Designing a minibinder against glutathione S-transferase

This site on a glutathione S-transferase from Pseudomonadota poses a mixed chemical problem: a binder must satisfy the backbone of an exposed strand, cover hydrophobic side chains and accommodate the charges around them. All structures and binding outcomes here are computed, not measured.

Target sequence: MRARMALEYAGIAAEIYEISLKDKPAHLLQVSPKATVPVLVLPEGKVIDQSLEIMHWALRQQDPDGWLNTDHELTQTLIAENDGSFKQALDKYKYAIRFPERPAEIYRKQGELFLQKLEARLNVSVFLLQDRPTLADIAIFPFVRQFATVDSIWFDSSEYLKLKVWLKRLVESELFKQVMEKQTHHETV

Starting binder, the first lead: MIRFPLDEDDILLFIIVRDGDKTYLIVEKEDGLVYEEIVYVLNDPDISAEEAIDSFFKWLKENN

The two are predicted to dock like this:
Amino acid sequence: MRARMALEYAGIAAEIYEISLKDKPAHLLQVSPKATVPVLVLPEGKVIDQSLEIMHWALRQQDPDGWLNTDHELTQTLIAENDGSFKQALDKYKYAIRFPERPAEIYRKQGELFLQKLEARLNVSVFLLQDRPTLADIAIFPFVRQFATVDSIWFDSSEYLKLKVWLKRLVESELFKQVMEKQTHHETV
Amino acid sequence: MIRFPLDEDDILLFIIVRDGDKTYLIVEKEDGLVYEEIVYVLNDPDISAEEAIDSFFKWLKENN
Repeated sequence: MRARMALEYAGIAAEIYEISLKDKPAHLLQVSPKATVPVLVLPEGKVIDQSLEIMHWALRQQDPDGWLNTDHELTQTLIAENDGSFKQALDKYKYAIRFPERPAEIYRKQGELFLQKLEARLNVSVFLLQDRPTLADIAIFPFVRQFATVDSIWFDSSEYLKLKVWLKRLVESELFKQVMEKQTHHETV
Repeated sequence: MIRFPLDEDDILLFIIVRDGDKTYLIVEKEDGLVYEEIVYVLNDPDISAEEAIDSFFKWLKENN
């Protein structure tokens, strides 16, 4: 999600194809339901799994609204926490729901440590760092959107009032709408 | 080591970006779950989308 938003924002031409693994074209190889993608080793010996590296590549091409024109250290700190401890809590929270023998509230509370930090920032500014979107907002909001979706009844009734408004602004943004509209235009390969 | 788990119910998005002598194939999993995007780099700026995607699935089968 966040890489596609950066590509669209920077005006980078991209071709998008959607393949359902259940209905994929017959000439494509079948993949086991439990298969995992191992670490990709590219010709330069680097693994590029991180949508954040794609975002930075896109923004180096063009940054029309100055997403990078803000506190670099604070941006990196917030994104690192999102991609680290918050993502780990989010993944366990999703698995806890699917495996009801595990208490979902423990993993949710772990994720709330980050939500509380985000809420506190949103009491100071409209977006995470400033009164306009910056890289941190675009890099983090897809993960918060997923967290809200795990138990939408709980999230909607929660005390995170600023976080809810912030998430709604981003999901209703023209950029997000454009990215989601392009996703519905796919070709069979 | 990053892992990208696949499921029969998964929908994959393939985003193709051409830059210089390379083609970047960005692979996203779309099911409402948080998964990391994978970048698959090809040293062929003119590779077709079909060939690029097939190359990814061939690589995936060989490295599962």

1. What is the effect on binding of tyrosine in place of Leu6, valine in place of Ile11 and arginine in place of Lys22? Prediction: negative. Tyr6 still rests against target Leu21 but loses a backbone hydrogen bond to target Ala35, which may explain the decline. Val11 keeps the same partners, and binder position 22 still makes no lasting contact.

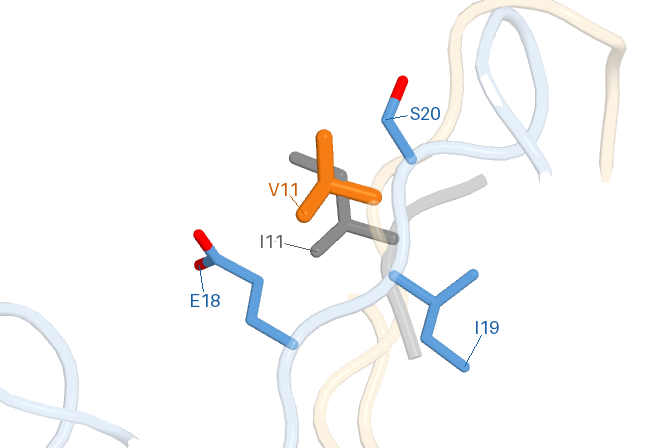
Valine in place of Ile11 near target Glu18, Ile19 and Ser20, with the old side chain gray, the new orange and the target blue. Here and below, any dashes link polar atoms that lie close in one sampled model; the text follows the consensus of the predictions, so the two can differ.

2. Is glutamate in place of Ile2 bad news for binding? Prediction: no, it is good news. Isoleucine only grazes the target, whereas glutamate forms a salt bridge with target Lys87. A charge may suit this loop better than a poorly buried hydrophobic group. This variant becomes the current lead.

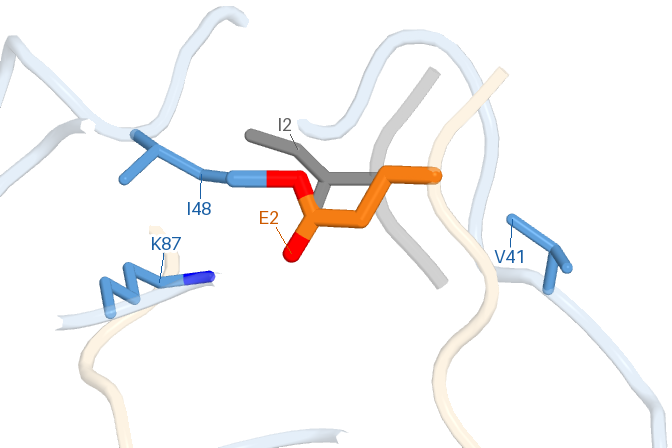
Glutamate in place of Ile2, old binder overlaid on the new pose, near target Val41, Ile48 and Lys87.

3. Do leucine in place of Glu8, phenylalanine in place of Tyr35 and glycine in place of Glu50 compromise binding relative to the current lead? Prediction: yes, severely. Leu8 keeps its backbone bond, but the ring at 35 moves from target Lys94 to Met1. Gly50 gives up packing against target His27 and Val189 and may also destabilize the binder's helix.

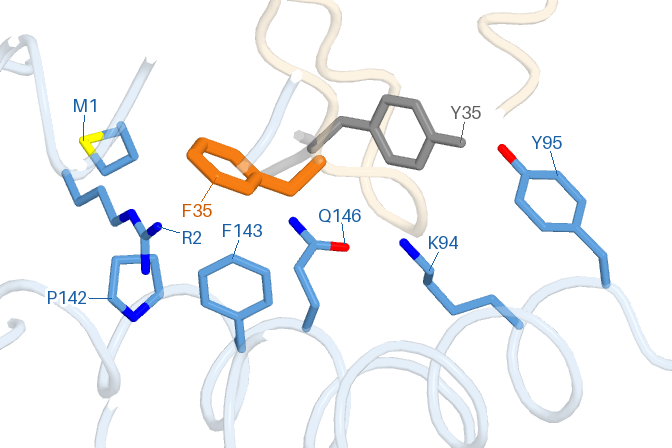
Phenylalanine in place of Tyr35 near target Met1 and Lys94.

4. How do histidine in place of Glu8, glutamine in place of Val34 and glutamine in place of Glu37 affect binding? Prediction: very negatively. Glu37 hydrogen-bonds to the backbone of target Met1, Arg2 and Ala3, while Gln37 holds only target Ser51. Position 34 also leaves target Met1, and the binder shifts. A carboxylate probably suits those backbone amides better, though no change is tested alone.

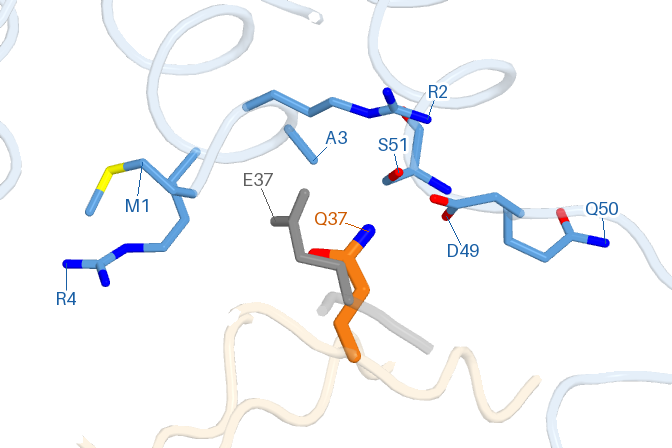
Glutamine in place of Glu37 near target Met1, Arg2, Ala3 and Ser51.

5. Are valine in place of Asp9, alanine in place of Ile16 and leucine in place of Ile26 bad news for binding? Prediction: yes, very bad news. The original residues supply a salt bridge to target Lys22 and packing against target Tyr17 and Ile54. The variant cannot be placed reliably, so its contacts are unknown.

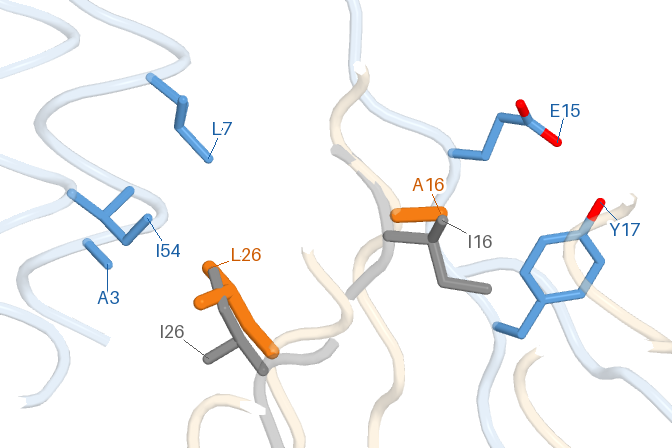
Alanine in place of Ile16 and leucine in place of Ile26, with target Glu15, Tyr17 and Ile54.

6. Do isoleucine in place of Phe14, isoleucine in place of Lys29 and aspartate in place of Asn63 compromise binding? Prediction: yes, greatly. Ile14 retains the backbone bond to target Tyr17 and packing with target Ile19, Ile29 gains target Val37, and Asp63 loses a faint contact. Losing the aromatic ring may matter, but the contacts give no clear explanation.

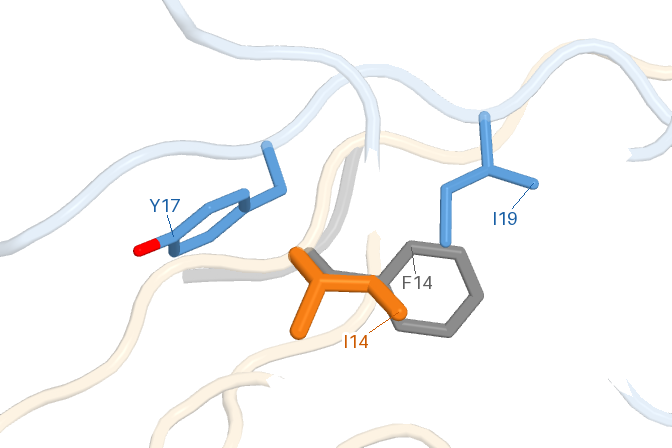
Isoleucine in place of Phe14 near target Tyr17 and Ile19.

7. What is the effect on binding of isoleucine in place of Leu6? Prediction: strongly negative. Leucine nestles against target Leu21, which isoleucine hardly reaches, and binder Pro5 and Asp10 also lose packing. Since the two side chains are isomers, shape seems to matter here beyond hydrophobicity.

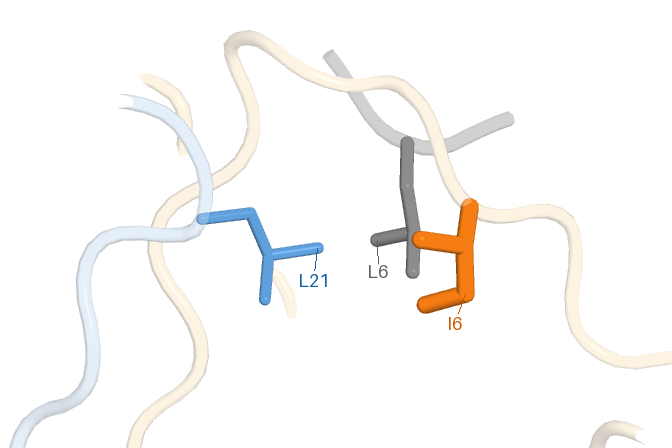
Isoleucine in place of Leu6 near target Leu21.

8. Is methionine in place of Asp19 bad news for binding? Prediction: yes, it is. Methionine adds contact with target Ile54 but gives up the hydrogen bond to target Trp57, which also loses its packing with binder Val17. The extra hydrophobic surface apparently does not repay those losses.

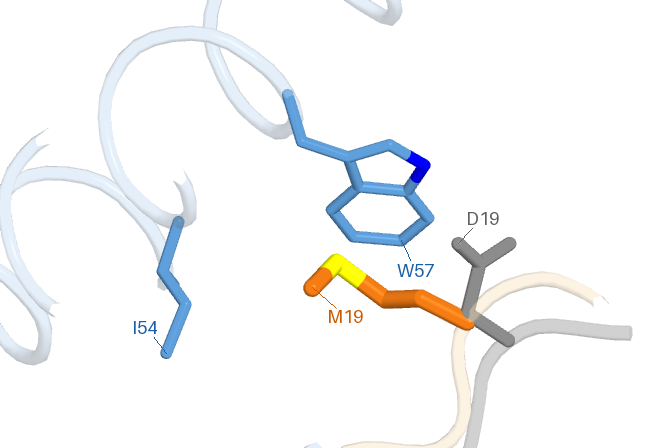
Methionine in place of Asp19 near target Ile54 and Trp57.

9. Does proline in place of Glu2 compromise binding? Prediction: no, it roughly matches the current lead. The salt bridge to target Lys87 disappears, but the binder shifts and its Arg3 pairs with target Asp49. Either new contacts compensate, or the earlier gain owes more to removing isoleucine than to adding charge. Glu2 stays.

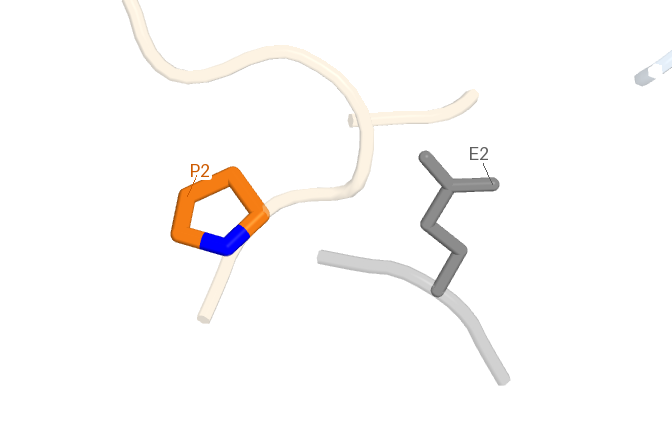
Proline in place of Glu2, old binder overlaid on the new pose, with no target residue close enough to draw.

10. How do glutamate in place of Asp9, methionine in place of Asp19 and asparagine in place of Tyr35 affect binding? Prediction: very negatively. Glu9 preserves the salt bridge to target Lys22, Met19 again loses its hydrogen bond, and Asn35 trades target Lys94 for Gln146. The drop exceeds that of Met19 alone, possibly because the tyrosine ring is gone.

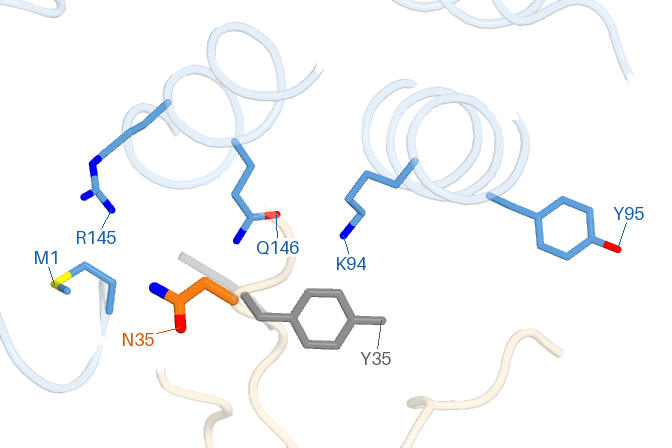
Asparagine in place of Tyr35 near target Lys94 and Gln146.

11. Is serine in place of Glu28 bad news for binding? Prediction: yes, very bad news. Glutamate forms a salt bridge with target Arg4 and a hydrogen bond to the backbone of target Met1. Serine keeps neither, suggesting that this position needs reach and negative charge.

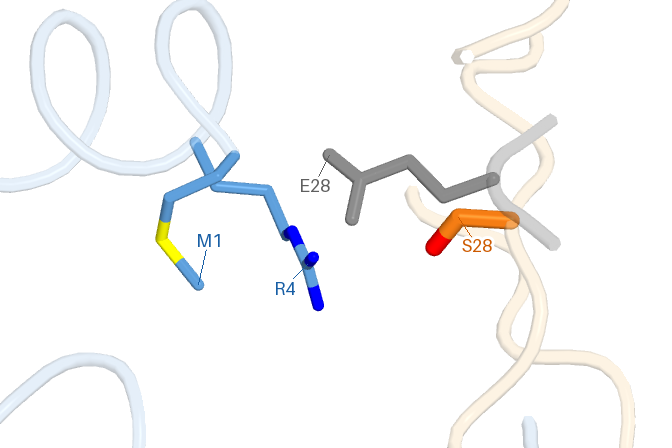
Serine in place of Glu28 near target Met1 and Arg4.

12. Do aspartate in place of Glu8, valine in place of Ile16 and glutamate in place of Leu33 compromise binding? Prediction: yes, they do. Positions 8 and 16 keep their backbone bonds. Glu33 gains a salt bridge to target Arg145 but loses packing against target Thr149, so a new charge pair does not guarantee a gain.

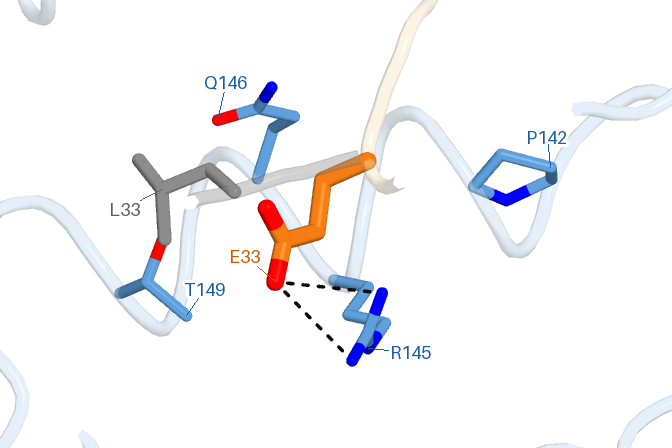
Glutamate in place of Leu33, old binder overlaid on the new pose, near target Arg145, Gln146 and Thr149.

13. What is the effect on binding of glutamate in place of Asp31? Prediction: about neutral. Both acids only brush target Lys94, and the longer one merely skims target Tyr95 and Gln146 too. The added length seems to buy little, and Asp31 stays.

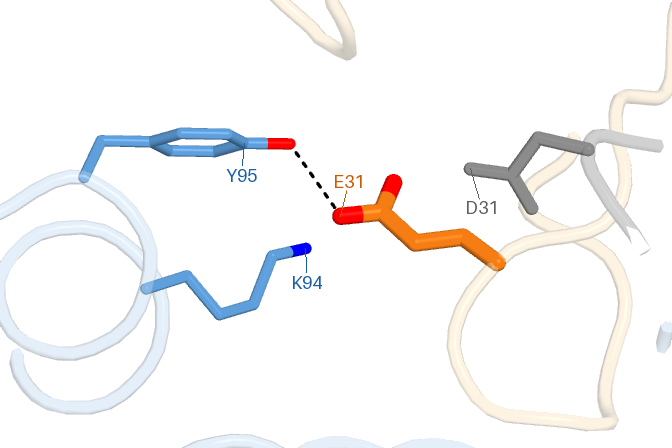
Glutamate in place of Asp31, old binder overlaid on the new pose, near target Lys94 and Tyr95.

14. Are tyrosine in place of Val34, aspartate in place of Glu36 and phenylalanine in place of Tyr40 bad news for binding? Prediction: no, they are very good news. Where valine simply leans on target Met1, Tyr34 adds a backbone bond to it, plus packing and a hydrogen bond with target Gln183. Asp36 keeps the salt bridge to target Lys87 without crowding the like charge of target Asp91, while Phe40 remains peripheral. Repulsion between binder Glu30 and target Glu18 also appears relieved. The credit cannot be divided, and all three changes enter the current lead.

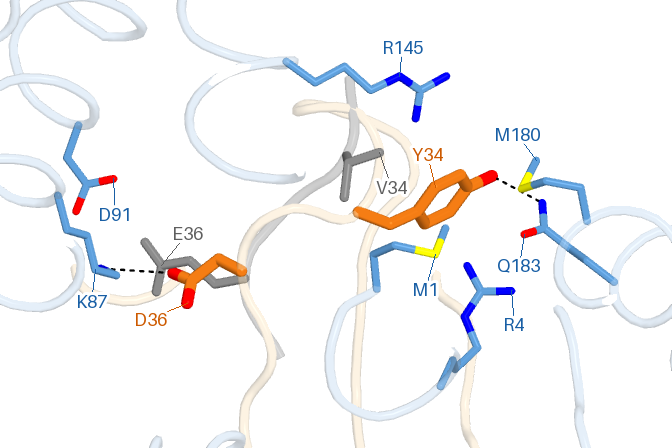
Tyrosine in place of Val34 and aspartate in place of Glu36 near target Met1, Lys87, Asp91 and Gln183.

15. Do tryptophan in place of Ile26, leucine in place of Tyr34 and valine in place of Asp54 compromise binding? Prediction: yes, severely. Trp26 and Val54 gain hydrophobic contacts, but the binder shifts and Leu34 loses the bonds to target Met1 and Gln183. The missing tyrosine or the bulky tryptophan could be responsible.

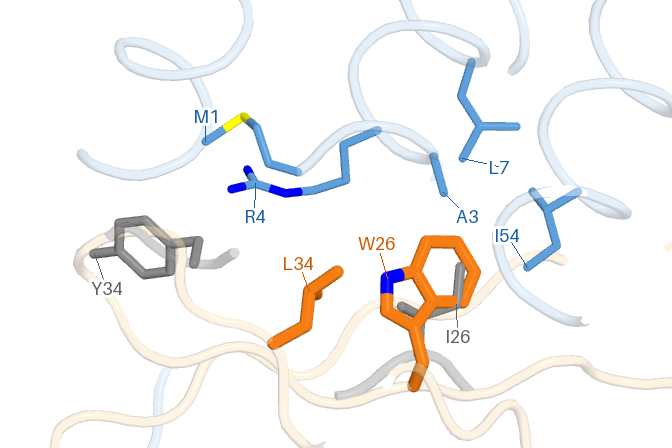
Leucine in place of Tyr34 and tryptophan in place of Ile26, old binder overlaid on the new pose, near target Met1, Ala3, Leu7 and Ile54.

16. How do asparagine in place of Asp7, serine in place of Asp19 and alanine in place of Gly32 affect binding? Prediction: very negatively. Ser19 still bonds to target Trp57, but Asn7 loses a salt bridge to target Arg98 and Ala32 a backbone bond to target Gln146. The binder shifts, and its Tyr34 loses its hydrogen bonds. That loop may need glycine's flexibility.

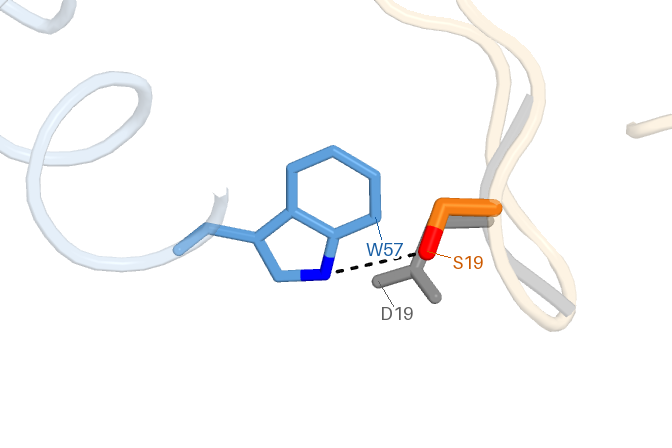
Serine in place of Asp19 near target Trp57.

17. Is arginine in place of Glu51 bad news for binding? Prediction: yes, very bad news. Glutamate has no lasting partner, and arginine only grazes target Lys34. Elsewhere, binder Phe57 leaves target Ile19 and binder Glu30 again approaches target Glu18. Charge repulsion may contribute, but the local contacts do not explain so large a loss.

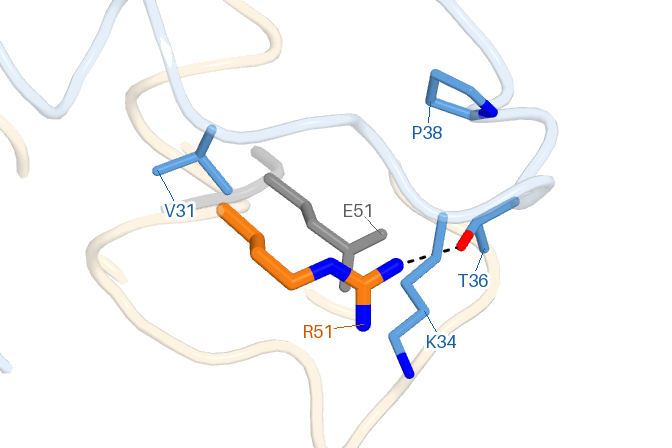
Arginine in place of Glu51 near target Val31, Lys34, Thr36 and Pro38.

The best design overall is variant 14, carrying Glu2, Tyr34, Asp36 and Phe40. It is predicted to bind far better than the start, through a confidently modelled interface in which its Glu2 now pairs with target Arg98.

Final sequence: MERFPLDEDDILLFIIVRDGDKTYLIVEKEDGLYYDEIVFVLNDPDISAEEAIDSFFKWLKENN

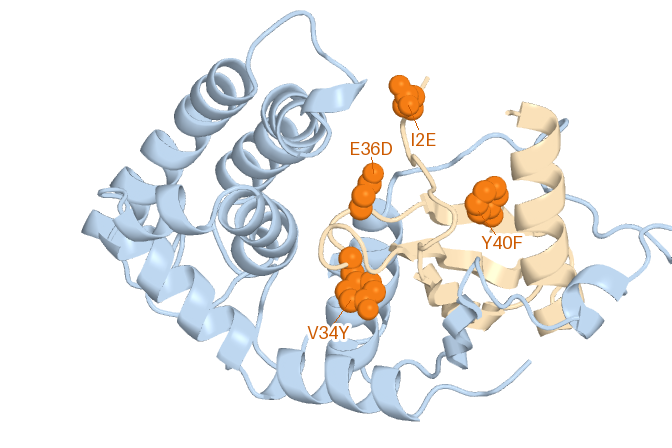
The final complex, with the target pale blue, the binder pale orange and side chains that differ from the start as orange spheres.

The predictions favor a binder whose residues 8 to 16 pair their backbone with the target stretch from Glu15 to Lys22, with binder Leu6, Phe14 and Ile16 covering target Leu21, Ile19 and Tyr17. They favor well-placed acids: binder Glu28 at target Arg4, and probably Asp7 at target Arg98, Asp36 at target Lys87 and Glu37 at the target's N-terminal backbone. Binder position 19 appears to want a hydrogen-bonding partner for target Trp57, and the binder's central loop does best with glycine at 32 and tyrosines at 34 and 35.

The predictions disfavor isoleucine at binder position 6, methionine at 19, a short neutral side chain at 28 and arginine at 51. They also suggest keeping the binder's acids clear of target Glu18 and Asp91, and not trading established hydrogen bonds for hydrophobic bulk.